Biochemist: The target is a Roadblock/LAMTOR2 domain-containing protein from Thermoprotei.

Target sequence: MRLEEMLAELVRKSMGELERAVVATQDGVVVAASNPSELDDLVAALGAAVVAGCDEAFKQHFSAGVSEVMVELDDGRRVLLRGLGDKILCLVTRRSPNLGLVYYLLDRYAGQLAEAGGGEGG

Starting nanobody, numbered sequentially: QVQLQESGGGLVQAGGSLRLSCATSTHILDLNYVAWFRQAPGKEREFVAVLFVGQGFIDYANSVKNRFTISRDNAKNTVYLQMNSLKPEDTAVYYCAALRKDARIGRIWEGVNWGQGTQVTVSS

Predicted structure:
Amino acid sequence: MRLEEMLAELVRKSMGELERAVVATQDGVVVAASNPSELDDLVAALGAAVVAGCDEAFKQHFSAGVSEVMVELDDGRRVLLRGLGDKILCLVTRRSPNLGLVYYLLDRYAGQLAEAGGGEGG
Amino acid sequence: QVQLQESGGGLVQAGGSLRLSCATSTHILDLNYVAWFRQAPGKEREFVAVLFVGQGFIDYANSVKNRFTISRDNAKNTVYLQMNSLKPEDTAVYYCAALRKDARIGRIWEGVNWGQGTQVTVSS
């Protein structure tokens, strides 16, 4: 299954908890998206910046890198940012999401997402 | 927290059926999910089935798909696992697990409340 198809399936299976899923490079360039939109470039760029900033800060003080960042927006949406090989998976939820299903689906699809993301190239 | 009580386990012949019940102390609508796990002797506890209450999403481990069915009765605060076409490999202690809707979630299955378990033994 192609990465874009897999991201779309993740969003569909979330039963409305996810609005979109984006895979980005570490530099914030979109690799794939669940439903292409002008917001994908923004999500990718912001996700990369947040991950890089948090990673640098915590390595400085804790000698440990960042594997995942959860951002809560003031309207109650969540943005989950996690590593996917050399890429970043960015998930944007609905307002006040039930994250249980989101984390279940991430766990269920983890191997497939990593495999597809590695196969897509830069 | 959420108190869980499993029942309905027992000894059954291969090819037979059992229905497990998981009674919860909390109204089902206040739960994020209810799941079934099982543990055979000498093995790690493994995922069997999950029901995400608000979304109605249901999923199963590949080894039990099309043989087991998770369902619920909200009025009785009970989640069921109907187990059909049972095999000796299904022999295990079965546990239900649940997480409240308002719980903080950092990883799947983290912080769940567990029941005490019910033994299922499938004879050849």

Structural biologist: The structures are computed, and so is every verdict on whether a mutation strengthens, weakens or maintains binding; nothing is measured.

Biochemist: The first trial changes the nanobody's glutamine 55 to asparagine and isoleucine 108 to valine. What happens?

Structural biologist: It ranks worse than the start, which remains our template. In CDR2, Gln55 lies against the target's Met15, Glu17, Asn98 and Leu101 and hydrogen-bonds to Glu17. The shorter asparagine only grazes that surface. Val108, in CDR3, keeps isoleucine's contacts, so lost reach at 55 is the likelier cause.

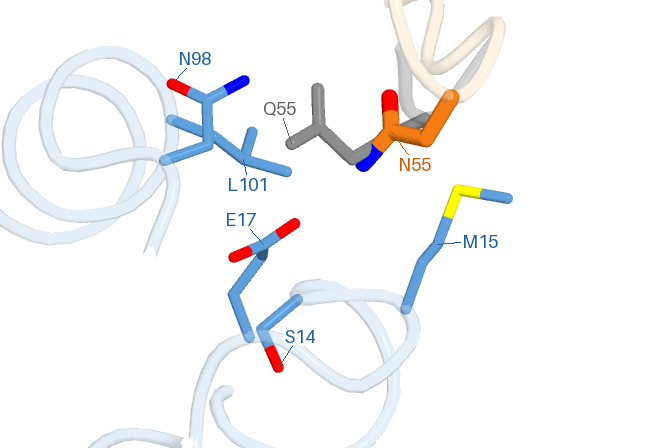
Glutamine 55 to asparagine near the target's Met15, Glu17 and Asn98, with the old side chain gray, the new orange and target residues blue. Here and below, any dashes link polar atoms that lie close in one sampled model; the text counts only contacts that most of the models share.

Biochemist: What about asparagine 32 to lysine with phenylalanine 57 to tyrosine?

Structural biologist: Far worse, with no reliable pose. In the template, CDR1's Asn32 hydrogen-bonds to the target's Asn98, while Phe57 in CDR2 covers the target's Met15, Leu101, Tyr104 and Leu105. This trial cannot separate the two mutations.

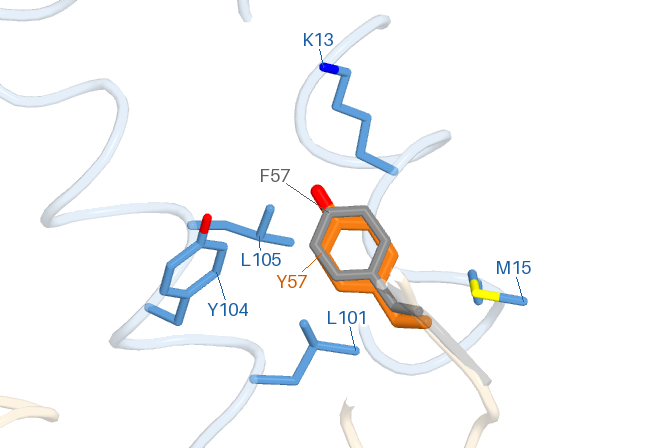
Phenylalanine 57 to tyrosine beside the target's Met15, Leu101, Tyr104 and Leu105.

Biochemist: Aspartate 59 to tyrosine, plus tryptophan 109 to arginine?

Structural biologist: That also ranks far worse, and its placement is uncertain. Asp59 in CDR2 hydrogen-bonds to the target's Tyr104 and forms a salt bridge with its Arg108; CDR3's Trp109 rests on the same tyrosine. Losing either the negative charge or the aromatic surface could explain it.

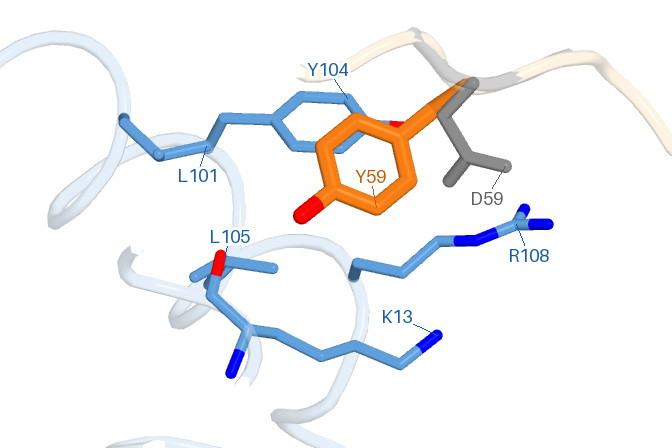
Aspartate 59 to tyrosine, laid onto the template's pose near the target's Tyr104 and Arg108.

Biochemist: And phenylalanine 52 to leucine with glycine 106 to serine?

Structural biologist: The pair ranks worse. CDR2's Phe52 touches the target's Gly100, Leu101 and Tyr104, but leucine misses the tyrosine. Asn32 also loses its hydrogen bond and Gln55 some packing, while Ser106 in CDR3 only skims the target. The ring may help seat its neighbours.

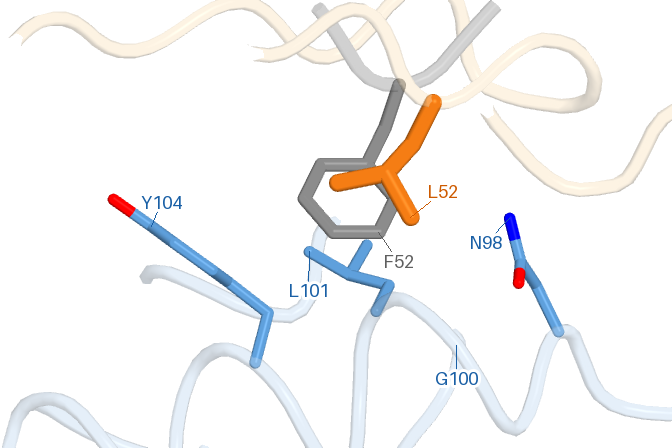
Phenylalanine 52 to leucine by the target's Gly100, Leu101 and Tyr104.

Biochemist: Suppose we take glutamine 55 to serine and isoleucine 108 to valine.

Structural biologist: Worse again. Ser55 retains only the target's Met15 and gives up the bond to Glu17. Val108 still meets the target's Tyr103, Tyr104 and Asp107, so once more I suspect the shortened side chain at 55.

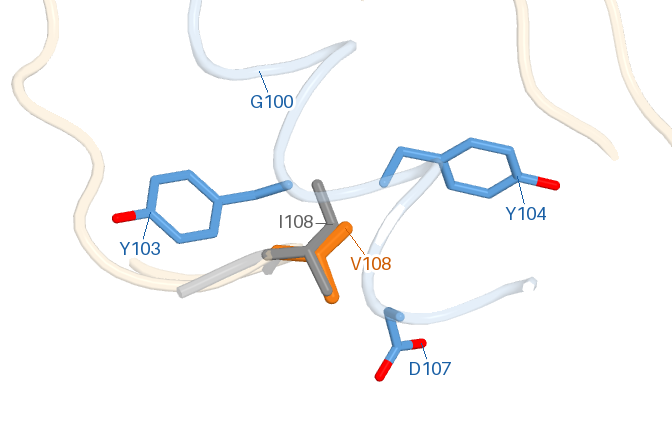
Isoleucine 108 to valine against the target's Tyr103, Tyr104 and Asp107.

Biochemist: How do phenylalanine 52 to glycine and isoleucine 108 to threonine fare?

Structural biologist: They rank far worse and yield no trustworthy complex. Glycine removes the whole ring from the target's helix, and threonine brings a hydroxyl to a largely nonpolar contact. Both plausibly weaken the packing around the target's Tyr104.

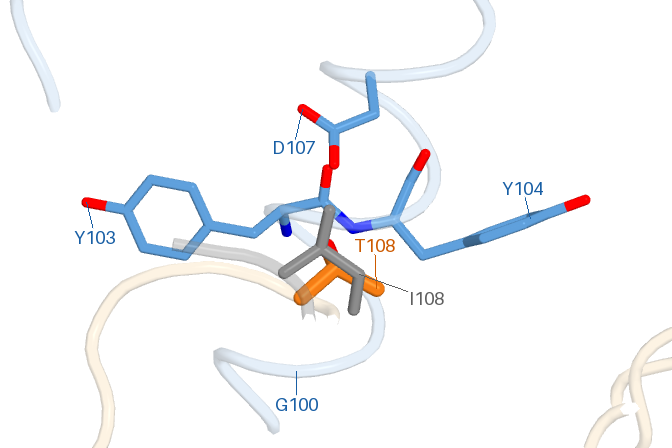
Isoleucine 108 to threonine near the target's Tyr103 and Tyr104.

Biochemist: Isoleucine 105 to leucine with isoleucine 108 to arginine, both in CDR3?

Structural biologist: This variant ranks worse. Residue 105 shifts from the target's Gly100 to Asn98 and Leu99, and residue 108 loses the target's Tyr103. The nanobody's Arg107 gains a salt bridge to the target's Glu68 but also approaches its Arg82, and that repulsion may offset the gain.

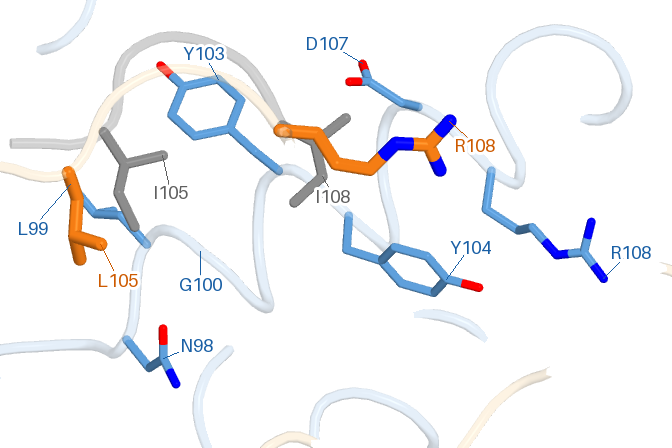
Isoleucine 105 to leucine and isoleucine 108 to arginine along the target's Leu99, Gly100 and Tyr104.

Biochemist: What of valine 50 to isoleucine with phenylalanine 57 to tyrosine?

Structural biologist: The ranking is essentially level, so the template stays. Ile50 in CDR2 still touches the target's Tyr104, Tyr57 keeps phenylalanine's partners, and Gly106 adds a backbone hydrogen bond to the target's Tyr103. Since tyrosine fits here, Lys32 becomes the main suspect in its earlier pairing.

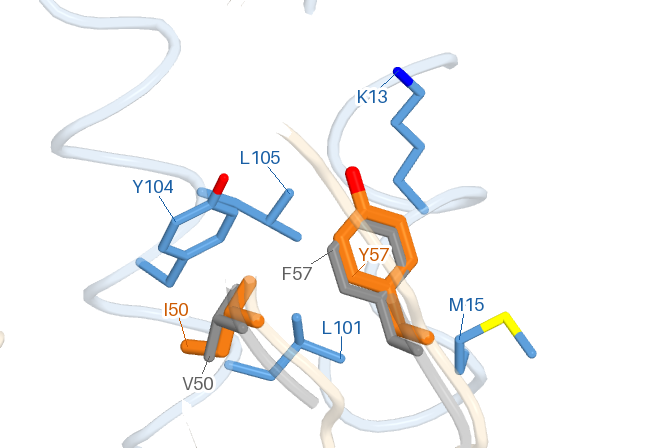
Valine 50 to isoleucine and phenylalanine 57 to tyrosine near the target's Met15, Leu101 and Tyr104.

Biochemist: Phenylalanine 52 to isoleucine and phenylalanine 57 to leucine?

Structural biologist: Far worse, without a dependable pose. Both rings sit on the target's Leu101 and Tyr104. The replacements are hydrophobic but smaller and not flat, suggesting that shape matters at one or both positions.

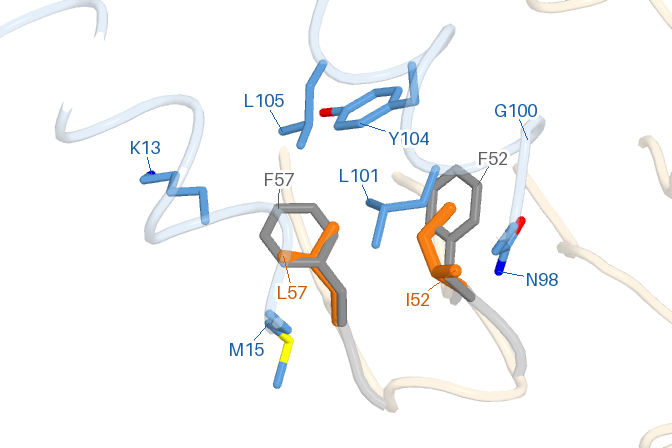
Phenylalanine 52 to isoleucine and phenylalanine 57 to leucine around the target's Leu101 and Tyr104.

Biochemist: And phenylalanine 52 to valine with isoleucine 108 to tryptophan?

Structural biologist: Those rank far worse too, and the docking is unresolved. Valine may leave a gap over the target's Leu101, while tryptophan may crowd its Tyr103 and Tyr104.

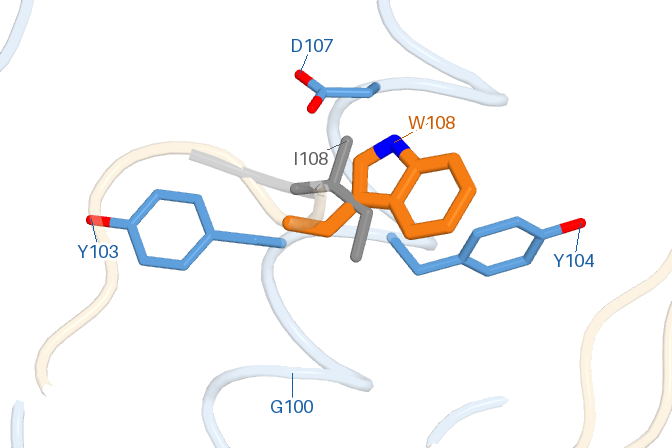
Isoleucine 108 to tryptophan beside the target's Tyr103, Tyr104 and Asp107.

Biochemist: What comes of leucine 29 to serine with isoleucine 108 to valine?

Structural biologist: No real change in rank, so neither is kept. Position 29 in CDR1 makes no lasting target contact either way. Val108 trades the target's Asp107 for Gly100 and keeps both tyrosines. Its apparent harmlessness supports blaming position 55 for those earlier losses.

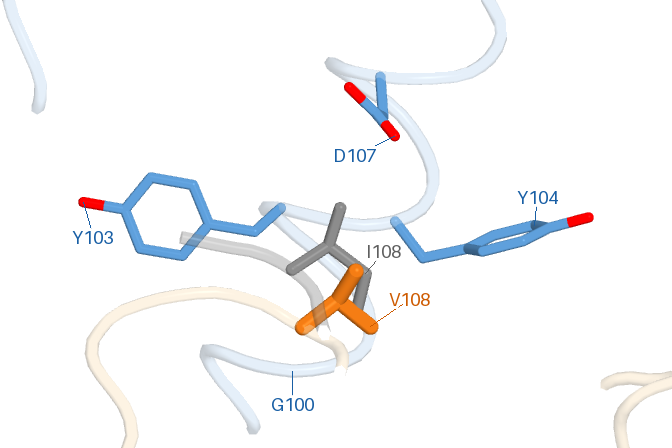
Isoleucine 108 to valine by the target's Gly100, Tyr103 and Tyr104.

Biochemist: Isoleucine 105 to asparagine with isoleucine 108 to leucine?

Structural biologist: This ranks better and becomes the template. Asn105 gives up the target's Gly100 and just brushes Leu99, while Leu108 settles on the target's Gly100 and Tyr104, leaving Tyr103 and Asp107. The loop may sit more comfortably, but these contacts don't clearly explain the gain.

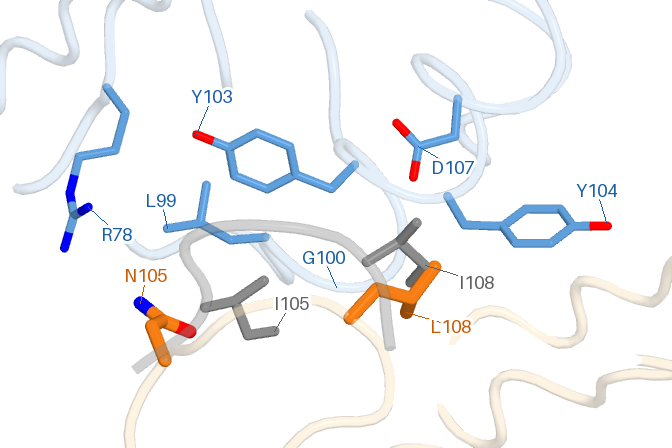
Isoleucine 105 to asparagine and isoleucine 108 to leucine near the target's Leu99, Gly100 and Tyr104.

Biochemist: On that template, arginine 104 to tyrosine and leucine 108 to valine?

Structural biologist: Better again, and both mutations carry forward. Neither residue at the nanobody's position 104 holds a steady target contact, and Val108 keeps leucine's partners. However, Asn105 now hydrogen-bonds to the backbone of the target's Leu99, so either mutation may help indirectly by repositioning CDR3.

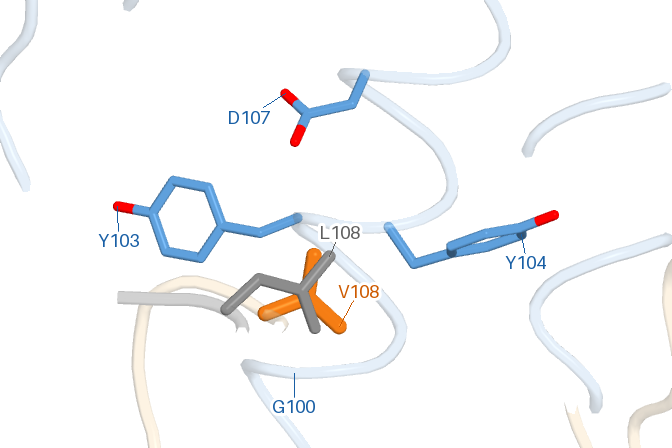
Leucine 108 to valine against the target's Gly100 and Tyr104.

Biochemist: Then asparagine 105 to isoleucine with glycine 106 to threonine?

Structural biologist: They rank far worse. In the template, Asn105 bonds to the backbone of the target's Pro97 and Leu99, and Gly106 bonds backbone to backbone with its Gly100. These bonds all disappear. Isoleucine's side chain cannot hydrogen-bond, and threonine may obstruct the close approach that glycine allows.

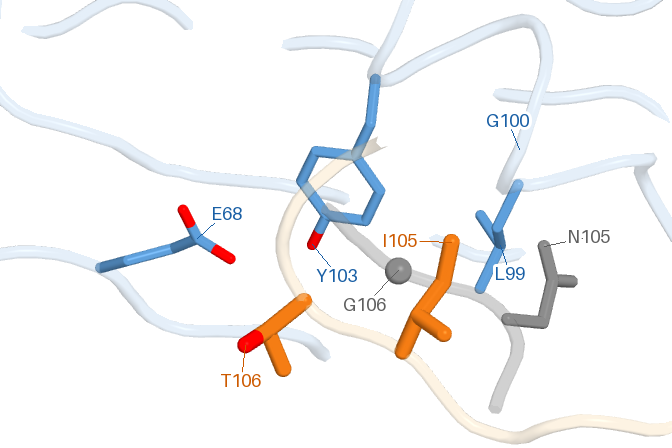
Asparagine 105 to isoleucine and glycine 106 to threonine near the target's Leu99, Gly100 and Tyr103, with the old binder laid onto the new pose.

Biochemist: What about aspartate 102 to serine with asparagine 105 to isoleucine?

Structural biologist: Far worse as well. Position 102 in CDR3 has no stable target contact before or after, and Ile105 comes away from the target. Gln55 and Phe57 also lose some packing. With Gly106 unchanged, losing asparagine's bonds is the likeliest explanation.

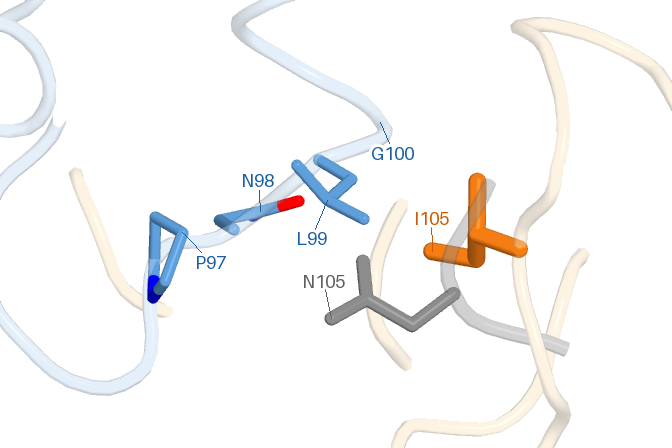
Asparagine 105 to isoleucine by the target's Pro97, Leu99 and Gly100.

Biochemist: Asparagine 32 to serine and asparagine 105 to arginine?

Structural biologist: The design ranks far worse. Ser32 loses the bond to the target's Asn98, and Arg105 finds no steady partner. The nanobody's Tyr104 moves onto the target's Leu99, Gly100 and Tyr103, but that packing apparently cannot replace the hydrogen bonds.

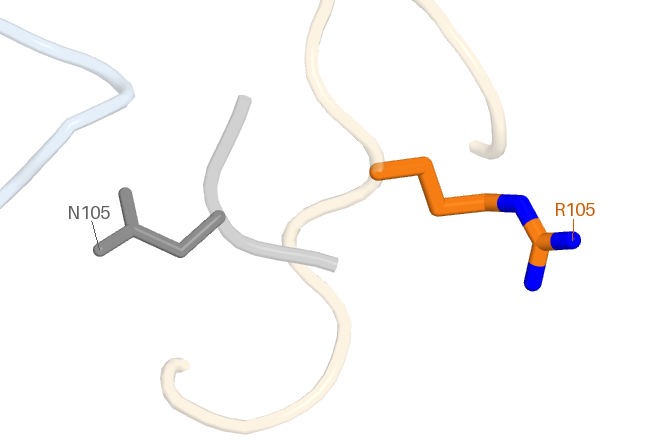
Asparagine 105 to arginine, with the old binder laid onto the new pose and no target residue close enough to draw.

Biochemist: And phenylalanine 57 to tryptophan with aspartate 59 to glutamate?

Structural biologist: Far worse, with no credible pose. Tryptophan may overfill Phe57's site among the target's Lys13, Met15, Leu101, Tyr104 and Leu105. Glutamate keeps the charge, but its extra length could misalign the bonds to the target's Tyr104 and Arg108.

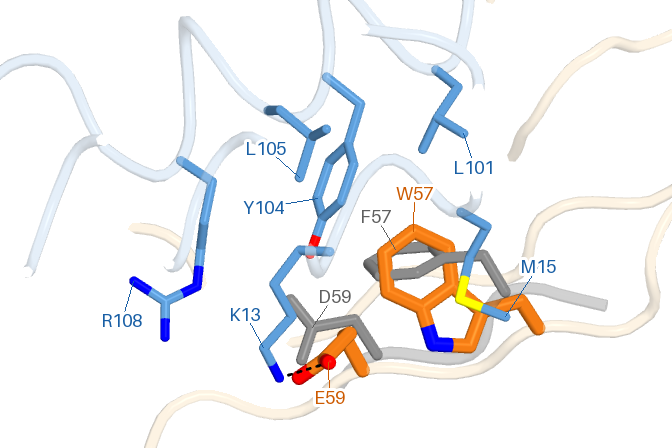
Phenylalanine 57 to tryptophan and aspartate 59 to glutamate near the target's Leu101, Tyr104 and Arg108.

Biochemist: Which design comes out on top?

Structural biologist: The template carrying arginine 104 to tyrosine, isoleucine 105 to asparagine and isoleucine 108 to valine. It ranks far better than the start, with a confidently predicted interface.

Its sequence: QVQLQESGGGLVQAGGSLRLSCATSTHILDLNYVAWFRQAPGKEREFVAVLFVGQGFIDYANSVKNRFTISRDNAKNTVYLQMNSLKPEDTAVYYCAALRKDAYNGRVWEGVNWGQGTQVTVSS

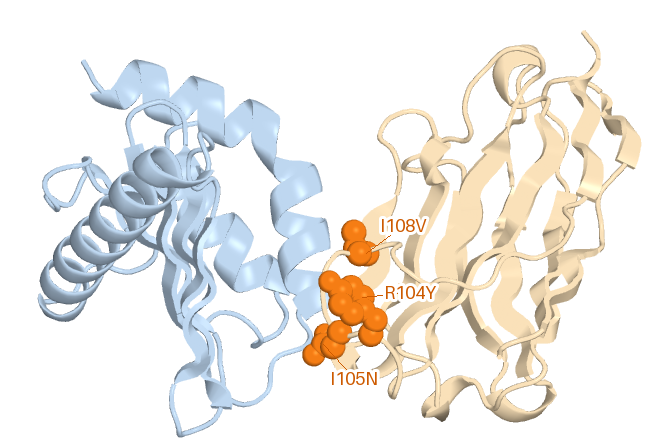
The final complex, with the target pale blue, the nanobody pale orange and the changed side chains as orange spheres.

Biochemist: So what does this target want from a binder?

Structural biologist: The predictions favor a nonpolar cradle around the target's Tyr104, built from the nanobody's Phe47, Val50, Phe52, Phe57, Val108 and Trp109. They suggest keeping phenylalanine at 52, phenylalanine or tyrosine at 57, and a modest aliphatic side chain at 108.

Around that core, they favor well-placed polar groups. The nanobody's Asn32 and Gln55 bond to the target's Asn98, with Gln55 also reaching Glu17. Asp59, Asn62 and the Tyr60 backbone hold the target's Arg108, and the nanobody's Arg107 pairs with Glu68. Asn105 and Gly106 fasten CDR3 to the target's backbone.

Because the mutations came in pairs, individual blame is inferred. Still, the predictions argue against shrinking 52 or 55, putting tryptophan at 57 or 108, making 108 polar, or replacing Asn32, Asp59, Asn105 or Gly106.